Tuning a minibinder against a GP-PDE domain protein

The target is a GP-PDE domain-containing protein from Alphaproteobacteria: MGSKRVTYPKIIGHRGAAALAPENTLAGFAKAASLGVKMVELDAKLSADGEVVVHHDDTLGRTANGQGPVAQASFAALRALDAGGWFGEAYKGERIPTLAEALDAIAKAGMGVNVEIKPCAGREVETAEKVIAVARAQWKGDGPFQFSSFKRPCLETALAQAPDYERGYLTDNFAEGWLENAQALKCASVNGNFRGYTRERIAATHAAGLLALTYTVNEPAIARQLLANGMDGIITDVPDRMLAL

The starting design is a 93-residue minibinder: MKFEDLTPNQRRYAYYSFFQYLEYRHPDAFYELLRLFRDHGVFEGVDYDNINAFFDIFEDNPDDFDDDFRDQIERIIFRNYPEEFAEFFEERQ

Here is the predicted structure of the unmutated complex.
Amino acid sequence: MGSKRVTYPKIIGHRGAAALAPENTLAGFAKAASLGVKMVELDAKLSADGEVVVHHDDTLGRTANGQGPVAQASFAALRALDAGGWFGEAYKGERIPTLAEALDAIAKAGMGVNVEIKPCAGREVETAEKVIAVARAQWKGDGPFQFSSFKRPCLETALAQAPDYERGYLTDNFAEGWLENAQALKCASVNGNFRGYTRERIAATHAAGLLALTYTVNEPAIARQLLANGMDGIITDVPDRMLAL
Amino acid sequence: MKFEDLTPNQRRYAYYSFFQYLEYRHPDAFYELLRLFRDHGVFEGVDYDNINAFFDIFEDNPDDFDDDFRDQIERIIFRNYPEEFAEFFEERQ
């Protein structure tokens, strides 16, 4: 018997469980695990000195108590910041994680992961290469693993250098050629904004042999309709309200 | 937890979820609320006809979600649709 294909769970915790704990932190991943989440999504980018950190924005301020571009901050400077207090007093002291730390925590919690390669401008290939290197060295989990990106150079790099890892094609607007691009990059899925993920586009994605994943859905009735239309996975900030679906 | 106990960023996620709830369960109210936001100038320079851009304010655009913006949207929501917000919030308890 050949190895079984790892299936993606229906519910994927966005940046952990972003409505319940600070996004893109170890506490957020622990929160997702405590709720019974089986897979999380996170954002990976580079510090000035090339450390792969888990952080969504290109600039500091919203989710960490610093200022300025992440790409201009050393890892030491980023590590000194508080990444939890913005969310709530109980989370003061959370740190911006490295990708290595996040992958270790996620694997130990028994969850899969969607690693979004989210480069600062001009660092697309470098970011993809370093994210791939960390994943190869550090990912020890049994759950599903995917690289995703909005940036074609990141997916091209992943296809060329890590073809054994699955890829997710991110699209916000289903611009012309979206399915052809996902197929050319040999992606496992199209990860699209739910507002444009019509029943017809879900069917087209499946007809091309790809999975349909969608973001960011926080209303359970919408998620239920999307799943009834054939959606394979729902990325949500509120996994606590979605897991019963 | 009471709504007034939420931090500004917790309220951001609550509003993102509330507008999805409203759009699905009370679509006439959702589109009237968008019109009210436009008529009151709440989103200077924002095209309310672009639904994705509207939702992005609550998820990823921190410079657009400041104290004045929050006060304005809350005032309009609670004046016009307090029962729908209460229904939404009670379901999340």

The site is largely polar. Binder helix 1 runs from the target's aromatic W86 and F87, past A18 and A19, to the stretch from T216 to I222. Binder helix 3 and the loop after it reach from target R195 to R15, H56 and R62.

All structures and binding effects here are computed rather than measured. Each trial changes the best design so far, called the parent, and is compared with it.

Trial 1 makes Q10E, F55I and D60N. Binder Q10 rests on target F87 and F55 on target R195, while D60 pairs with target R15 and touches H56. Does the variant bind more tightly or more loosely?

Result: More loosely, by prediction. E10 leaves the target, I55 and N60 only graze it, and binder T7 and N9 lose their contacts too. Removing a salt bridge and thinning the packing probably outweigh gains such as a hydrogen bond from binder N52 to target N193.

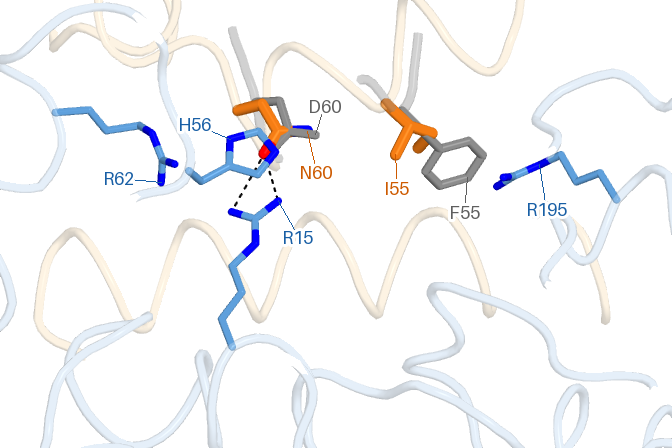
D60N and F55I near target R15, H56, R62 and R195, with old side chains gray, new ones orange and target residues blue. These views use one predicted model apiece and draw its polar contacts as dashes; the text counts only contacts that most of the models share.

Trial 2 makes Q10M and Y13R. Binder Q10 touches target F87, and Y13 lies against target A18, A19 and D237 while hydrogen bonding to target E23. What happens to complex formation?

Result: It is predicted to be strongly disfavored. M10 finds no lasting partner, and R13 keeps only target A19. Even with acidic groups nearby, arginine seems a poor substitute for a flat ring tipped with a hydroxyl, though Q10M may share the blame.

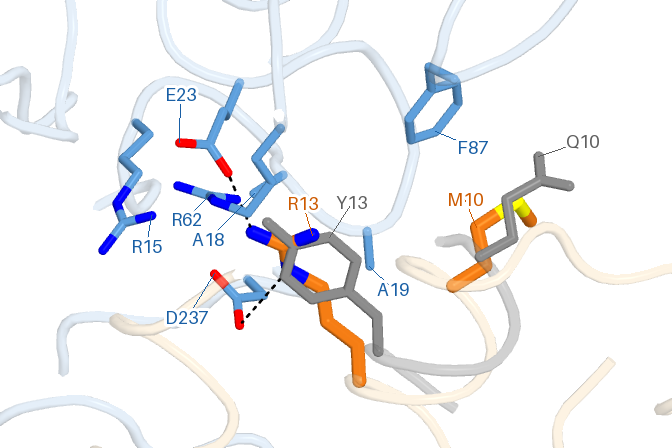
Y13R and Q10M near target A18, A19, E23, F87 and D237.

Trial 3 makes R12T and F55Q. Binder R12 sits near the similarly positive target R62, and F55 leans on target R195. Is binding lower or higher?

Result: Predicted binding is lower. T12 falls out of contact, and Q55 hydrogen bonds to target N193 and R195. Both look helpful on paper, but hydrogen bonds must compete with water and may not repay the lost nonpolar packing.

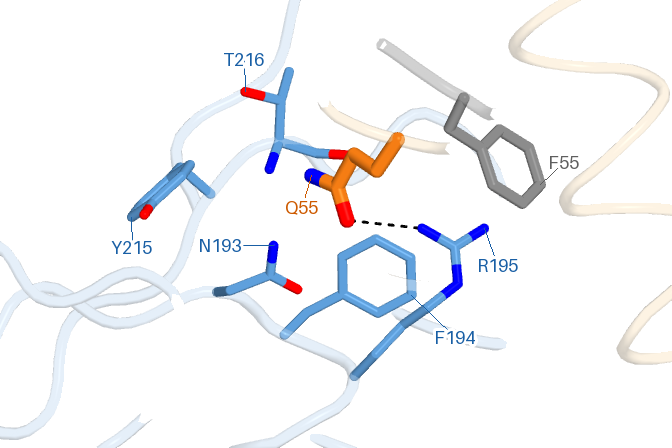
F55Q near target N193, F194 and R195.

Trial 4 makes Y16R and R92A. Binder Y16 lies on target T216 and N218 and hydrogen bonds to the T216 backbone. Binder R92, in helix 5, pairs with target E219 and rests against R241. Do these changes favor binding or disfavor it?

Result: The prediction strongly disfavors it. The binder cannot be placed reliably, so there are no new contacts to read. Giving up an aromatic contact and a salt bridge together is a plausible cause.

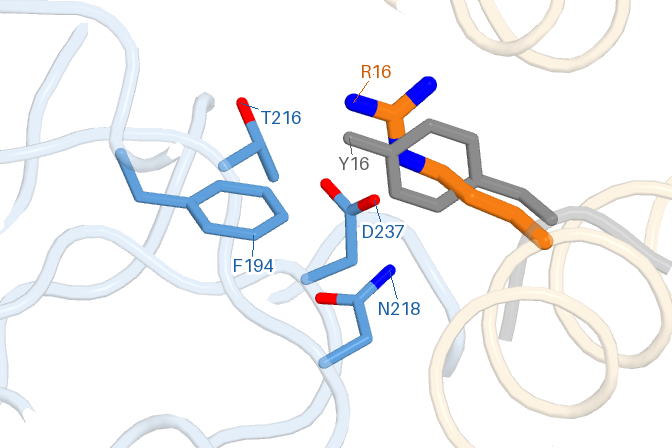
Y16R near target F194, T216, N218 and D237.

Trial 5 makes R25Y and E59D. Binder R25, in helix 1, forms a salt bridge with target E219. Binder E59, in helix 3, hydrogen bonds to target T216 near the acidic D237. Would this variant improve on the parent?

Result: Yes, predicted binding improves, and it becomes the parent. Y25 settles on target A221. D59 keeps both earlier neighbors and adds a hydrogen bond from its backbone to target R15, while binder Q20 gains target V217. A closer fit may explain the gain, though neither change is tested alone.

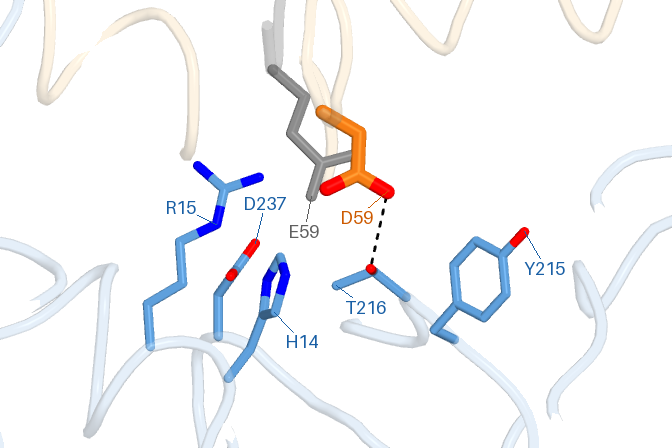
E59D near target R15, Y215, T216 and D237.

Trial 6 makes Y13D and Y16G in helix 1. Binder Y13 covers target A18, A19 and D237 and bonds to target E23, and Y16 holds target T216. Is binding tighter or looser?

Result: Far looser, as computed. D13 only brushes target A18, and G16 has no stable contact. Losing both rings probably strips out much of the packing, and glycine may also weaken the helix.

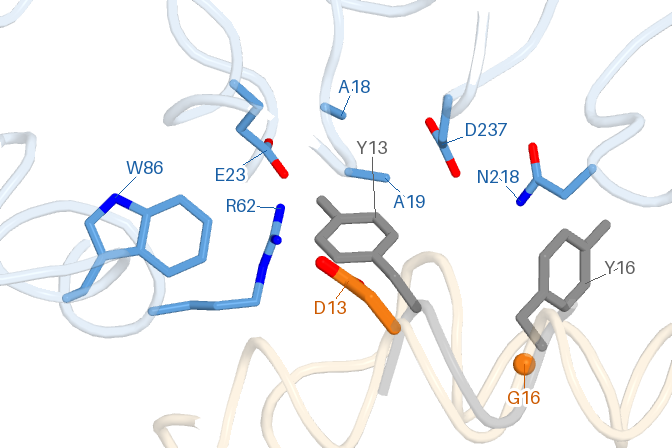
Y13D and Y16G near target A18, A19, E23, N218 and D237.

Trial 7 makes Y25R and R92Y. Binder Y25 touches target A221, while R92 pairs with target E219 and contacts R241. How does complex formation respond?

Result: It is predicted to be about the same, so the parent stays. R25 regains its salt bridge to target E219, and Y92 lies against target V238 and R241. The changes may offset each other, with one arginine taking over the other's acidic partner.

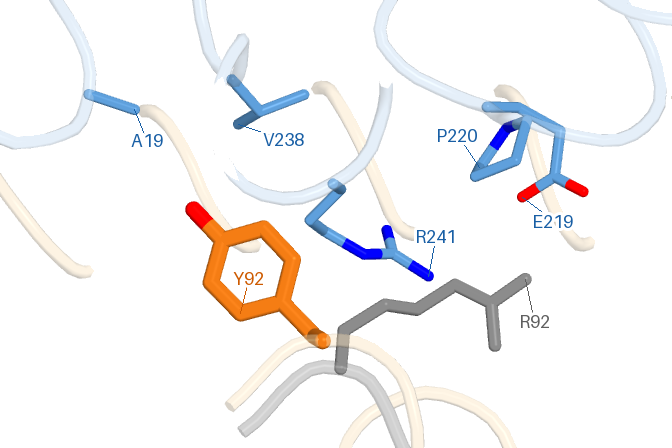
R92Y near target E219, V238 and R241.

Trial 8 makes N52K and P62V. Binder N52, in helix 3, skims target D172, N193 and R195, and the loop residue P62 rests on target R62. Does binding rise or fall?

Result: It falls sharply in the prediction. Neither new residue holds the target, the binder shifts, and its Y13 loses the bond to target E23. Lysine may be unwelcome near target R195, or the loop may need proline's rigidity.

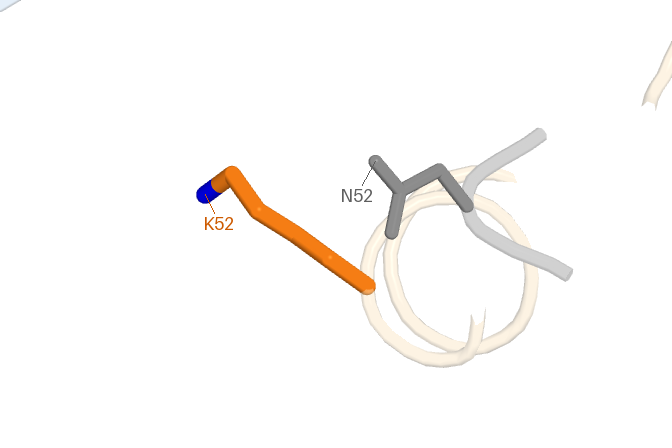
N52K, with the parent laid onto the new pose and no target residue near enough to draw.

Trial 9 makes D60E and D63E. Binder D60 pairs with target R15, and D63, in the following loop, sits near the acidic target D57. Is binding favored or disfavored?

Result: Favored, by prediction, and both changes carry forward. E60 now pairs with target K118. E63 remains near target D57 but also packs against it and hydrogen bonds to target T59. The charges are unchanged, so the extra reach of glutamate is the likely benefit.

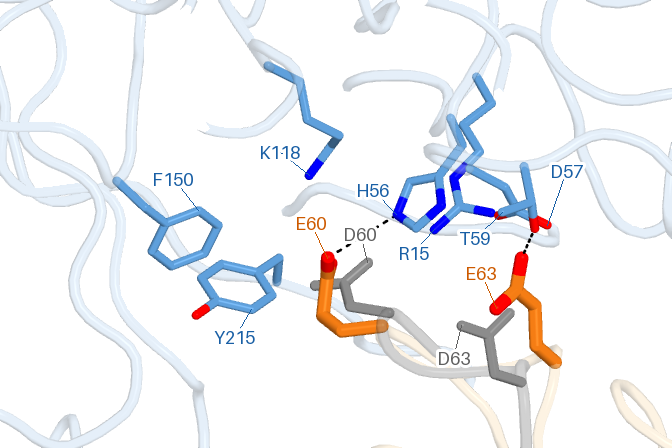
D60E and D63E near target R15, D57, T59 and K118.

Trial 10 makes Q20M and E60M. Binder Q20 nestles among target F194, V217, N218 and I222 and hydrogen bonds to the target backbone at T216, N218 and E219. Binder E60 pairs with target K118. Would this swap be an improvement?

Result: No, it is a large predicted setback. M20 keeps the packing, M60 loses contact, and the binder shifts. Methionine is about the size of glutamine but cannot reproduce its amide hydrogen bonds, which probably matters alongside the lost salt bridge.

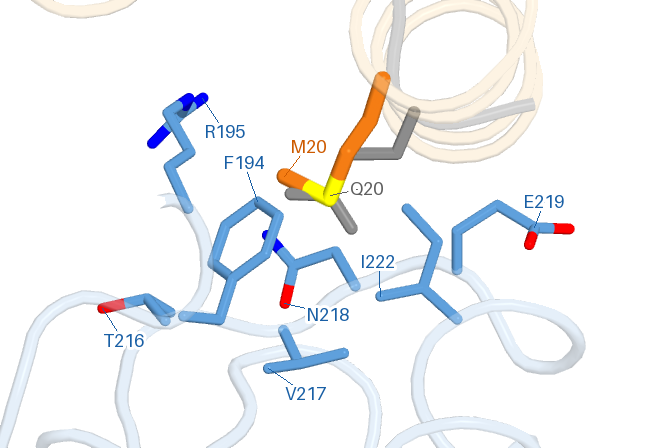
Q20M near target F194, T216, V217, N218, E219 and I222.

Trial 11 makes Y21W and Y81H. Binder Y21, in helix 1, just reaches target E219, and Y81 lies in a loop with no lasting target contact. Does the grip tighten or loosen?

Result: It is predicted to loosen greatly. W21 presses on target E219, but binder Q20 loses target V217, E60 loses target K118, and E63 stops packing against target D57. Local contacts do not explain these scattered losses, though Y81H might disturb the binder's own fold.

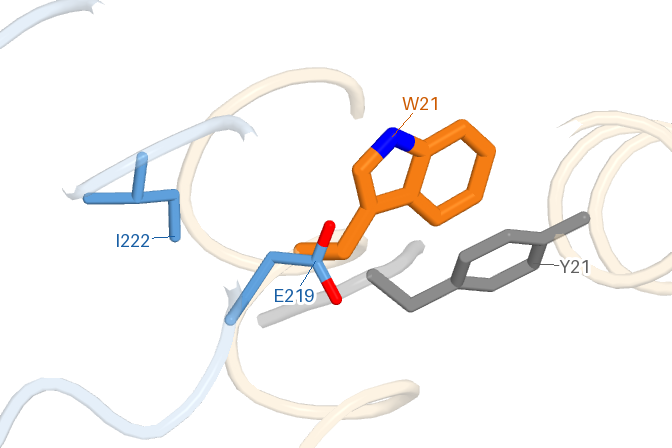
Y21W near target E219 and I222.

Trial 12 makes T7K, Y21R and F30D. These binder residues, in a loop, helix 1 and helix 2, only graze target F87, E219 and R195, respectively. What is the effect on complex formation?

Result: It is predicted to be heavily disfavored. No dependable arrangement of the complex emerges, so contacts cannot tell us why. One possibility is that F30 supports the binder's core, where a charge would be costly.

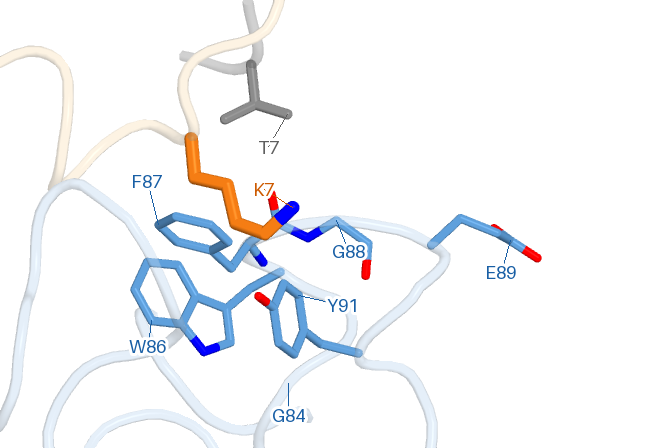
T7K near target W86, F87 and E89, with the variant laid onto the parent's pose.

Trial 13 makes P62W and Q93Y. Binder P62 sits against target H56 and R62, and the terminal Q93 lightly meets target R241. Is binding higher or lower?

Result: Lower, as modeled. Y93 packs and hydrogen bonds with target R241, but W62 loses contact and binder Y16 trades target T216 for N218. The gain at the tail apparently cannot cover these losses.

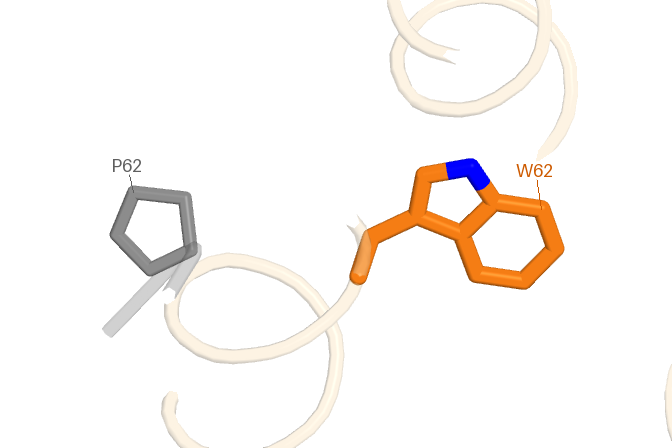
P62W, with the parent laid onto the new pose and no target residue within drawing range.

Trial 14 makes Y21W, F55L and D56N. Binder Y21 skims target E219, F55 rests on target R195, and D56 faces a like charge in target D172. Does this set favor binding or work against it?

Result: It is predicted to favor binding, and all three changes join the parent. W21 lies on target E219, L55 keeps target R195, and N56 hydrogen bonds to target D172. Turning a repulsion into a hydrogen bond is an appealing explanation, but no variant isolates it. Y21W also appears in trial 11, so its partners seem to matter.

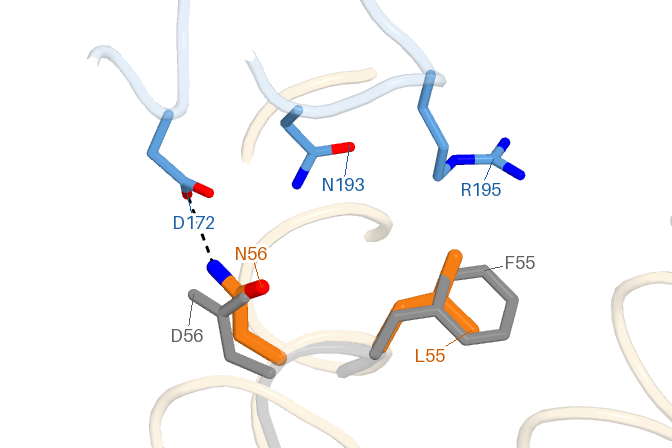
D56N and F55L near target D172, N193 and R195.

Trial 15 makes N9G and Y16H in helix 1. Binder N9 leans on target W86, and Y16 packs against target T216 and bonds to its backbone. Would replacing the parent help?

Result: No, predicted binding suffers badly. G9 hardly reaches target W86. H16 still touches target T216 but bonds to N218 instead, and binder S17 loses its own bond to that residue. Histidine is probably too short to stand in for tyrosine, and glycine may loosen the helix.

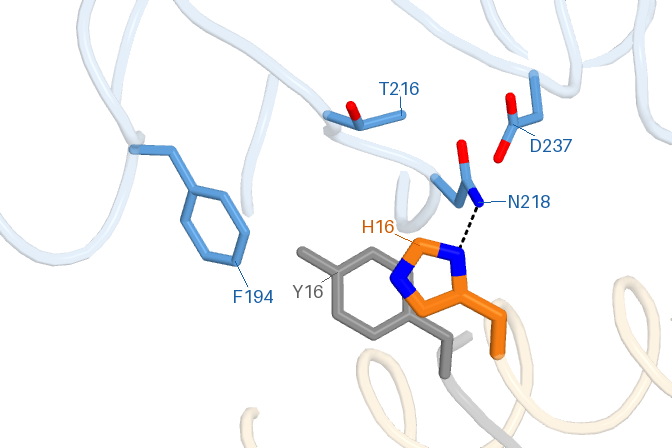
Y16H near target F194, T216, N218 and D237.

Trial 16 makes Y13I and E60W. Binder Y13 still covers target A18, A19 and D237 and bonds to target E23, while E60 in this parent rests on target Y215. Does the variant hold more tightly or more loosely?

Result: Much more loosely, by prediction, with no trustworthy placement on the target. Isoleucine lacks tyrosine's ring and hydroxyl, and tryptophan may be too bulky for position 60. Either could be responsible.

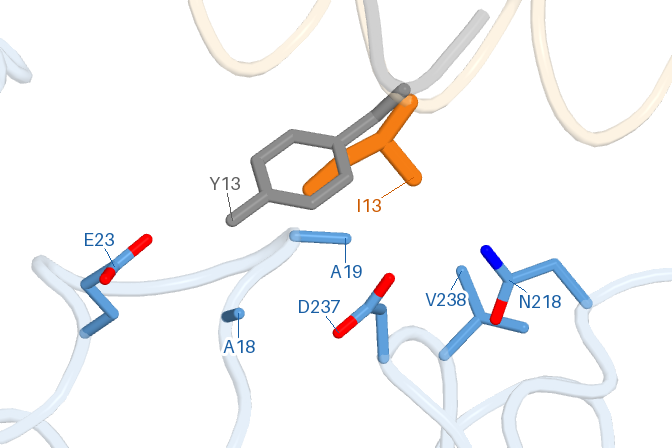
Y13I near target A18, A19, E23 and D237.

The best design is the one from trial 14, which carries Y21W, R25Y, F55L, D56N, E59D, D60E and D63E. It is predicted to bind far better than the start, with a confidently modeled interface.

Its sequence is: MKFEDLTPNQRRYAYYSFFQWLEYYHPDAFYELLRLFRDHGVFEGVDYDNINAFLNIFDENPEDFDDDFRDQIERIIFRNYPEEFAEFFEERQ

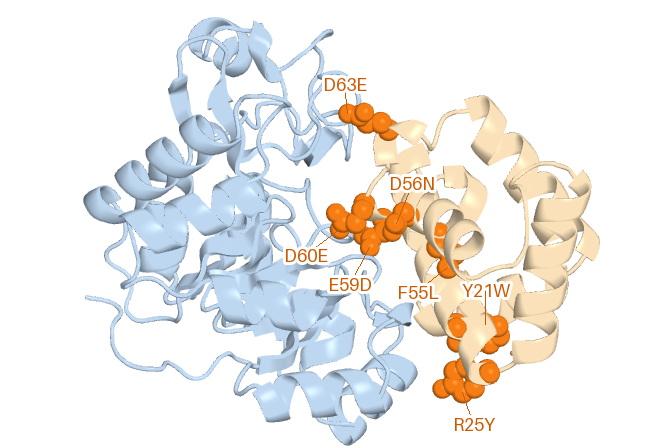
The final complex, with the target pale blue, the binder pale orange and side chains that differ from the start as orange spheres.

What does this target want? Every trial combines changes, so lessons about single positions are inferences. On binder helix 1, the predictions favor tyrosine at 13 to cover target A18 and A19 and bond to target E23, tyrosine at 16 against target T216, and glutamine at 20 to bond to the target backbone. Aromatic residues fit at binder positions 21 and 25, and the better designs keep an arginine paired with target E219.

On binder helix 3 and its loop, the predictions favor modest adjustments: neutral amides at 52 and 56 facing target D172, a nonpolar side chain at 55 that reaches target R195, aspartate at 59, glutamates at 60 and 63, and proline at 62. They disfavor variants that replace Y13, Y16 or P62, put glycine in helix 1, or trade the polar groups at 20 and 60 for nonpolar bulk. Even residues with little target contact deserve care, since they may hold the binder in shape.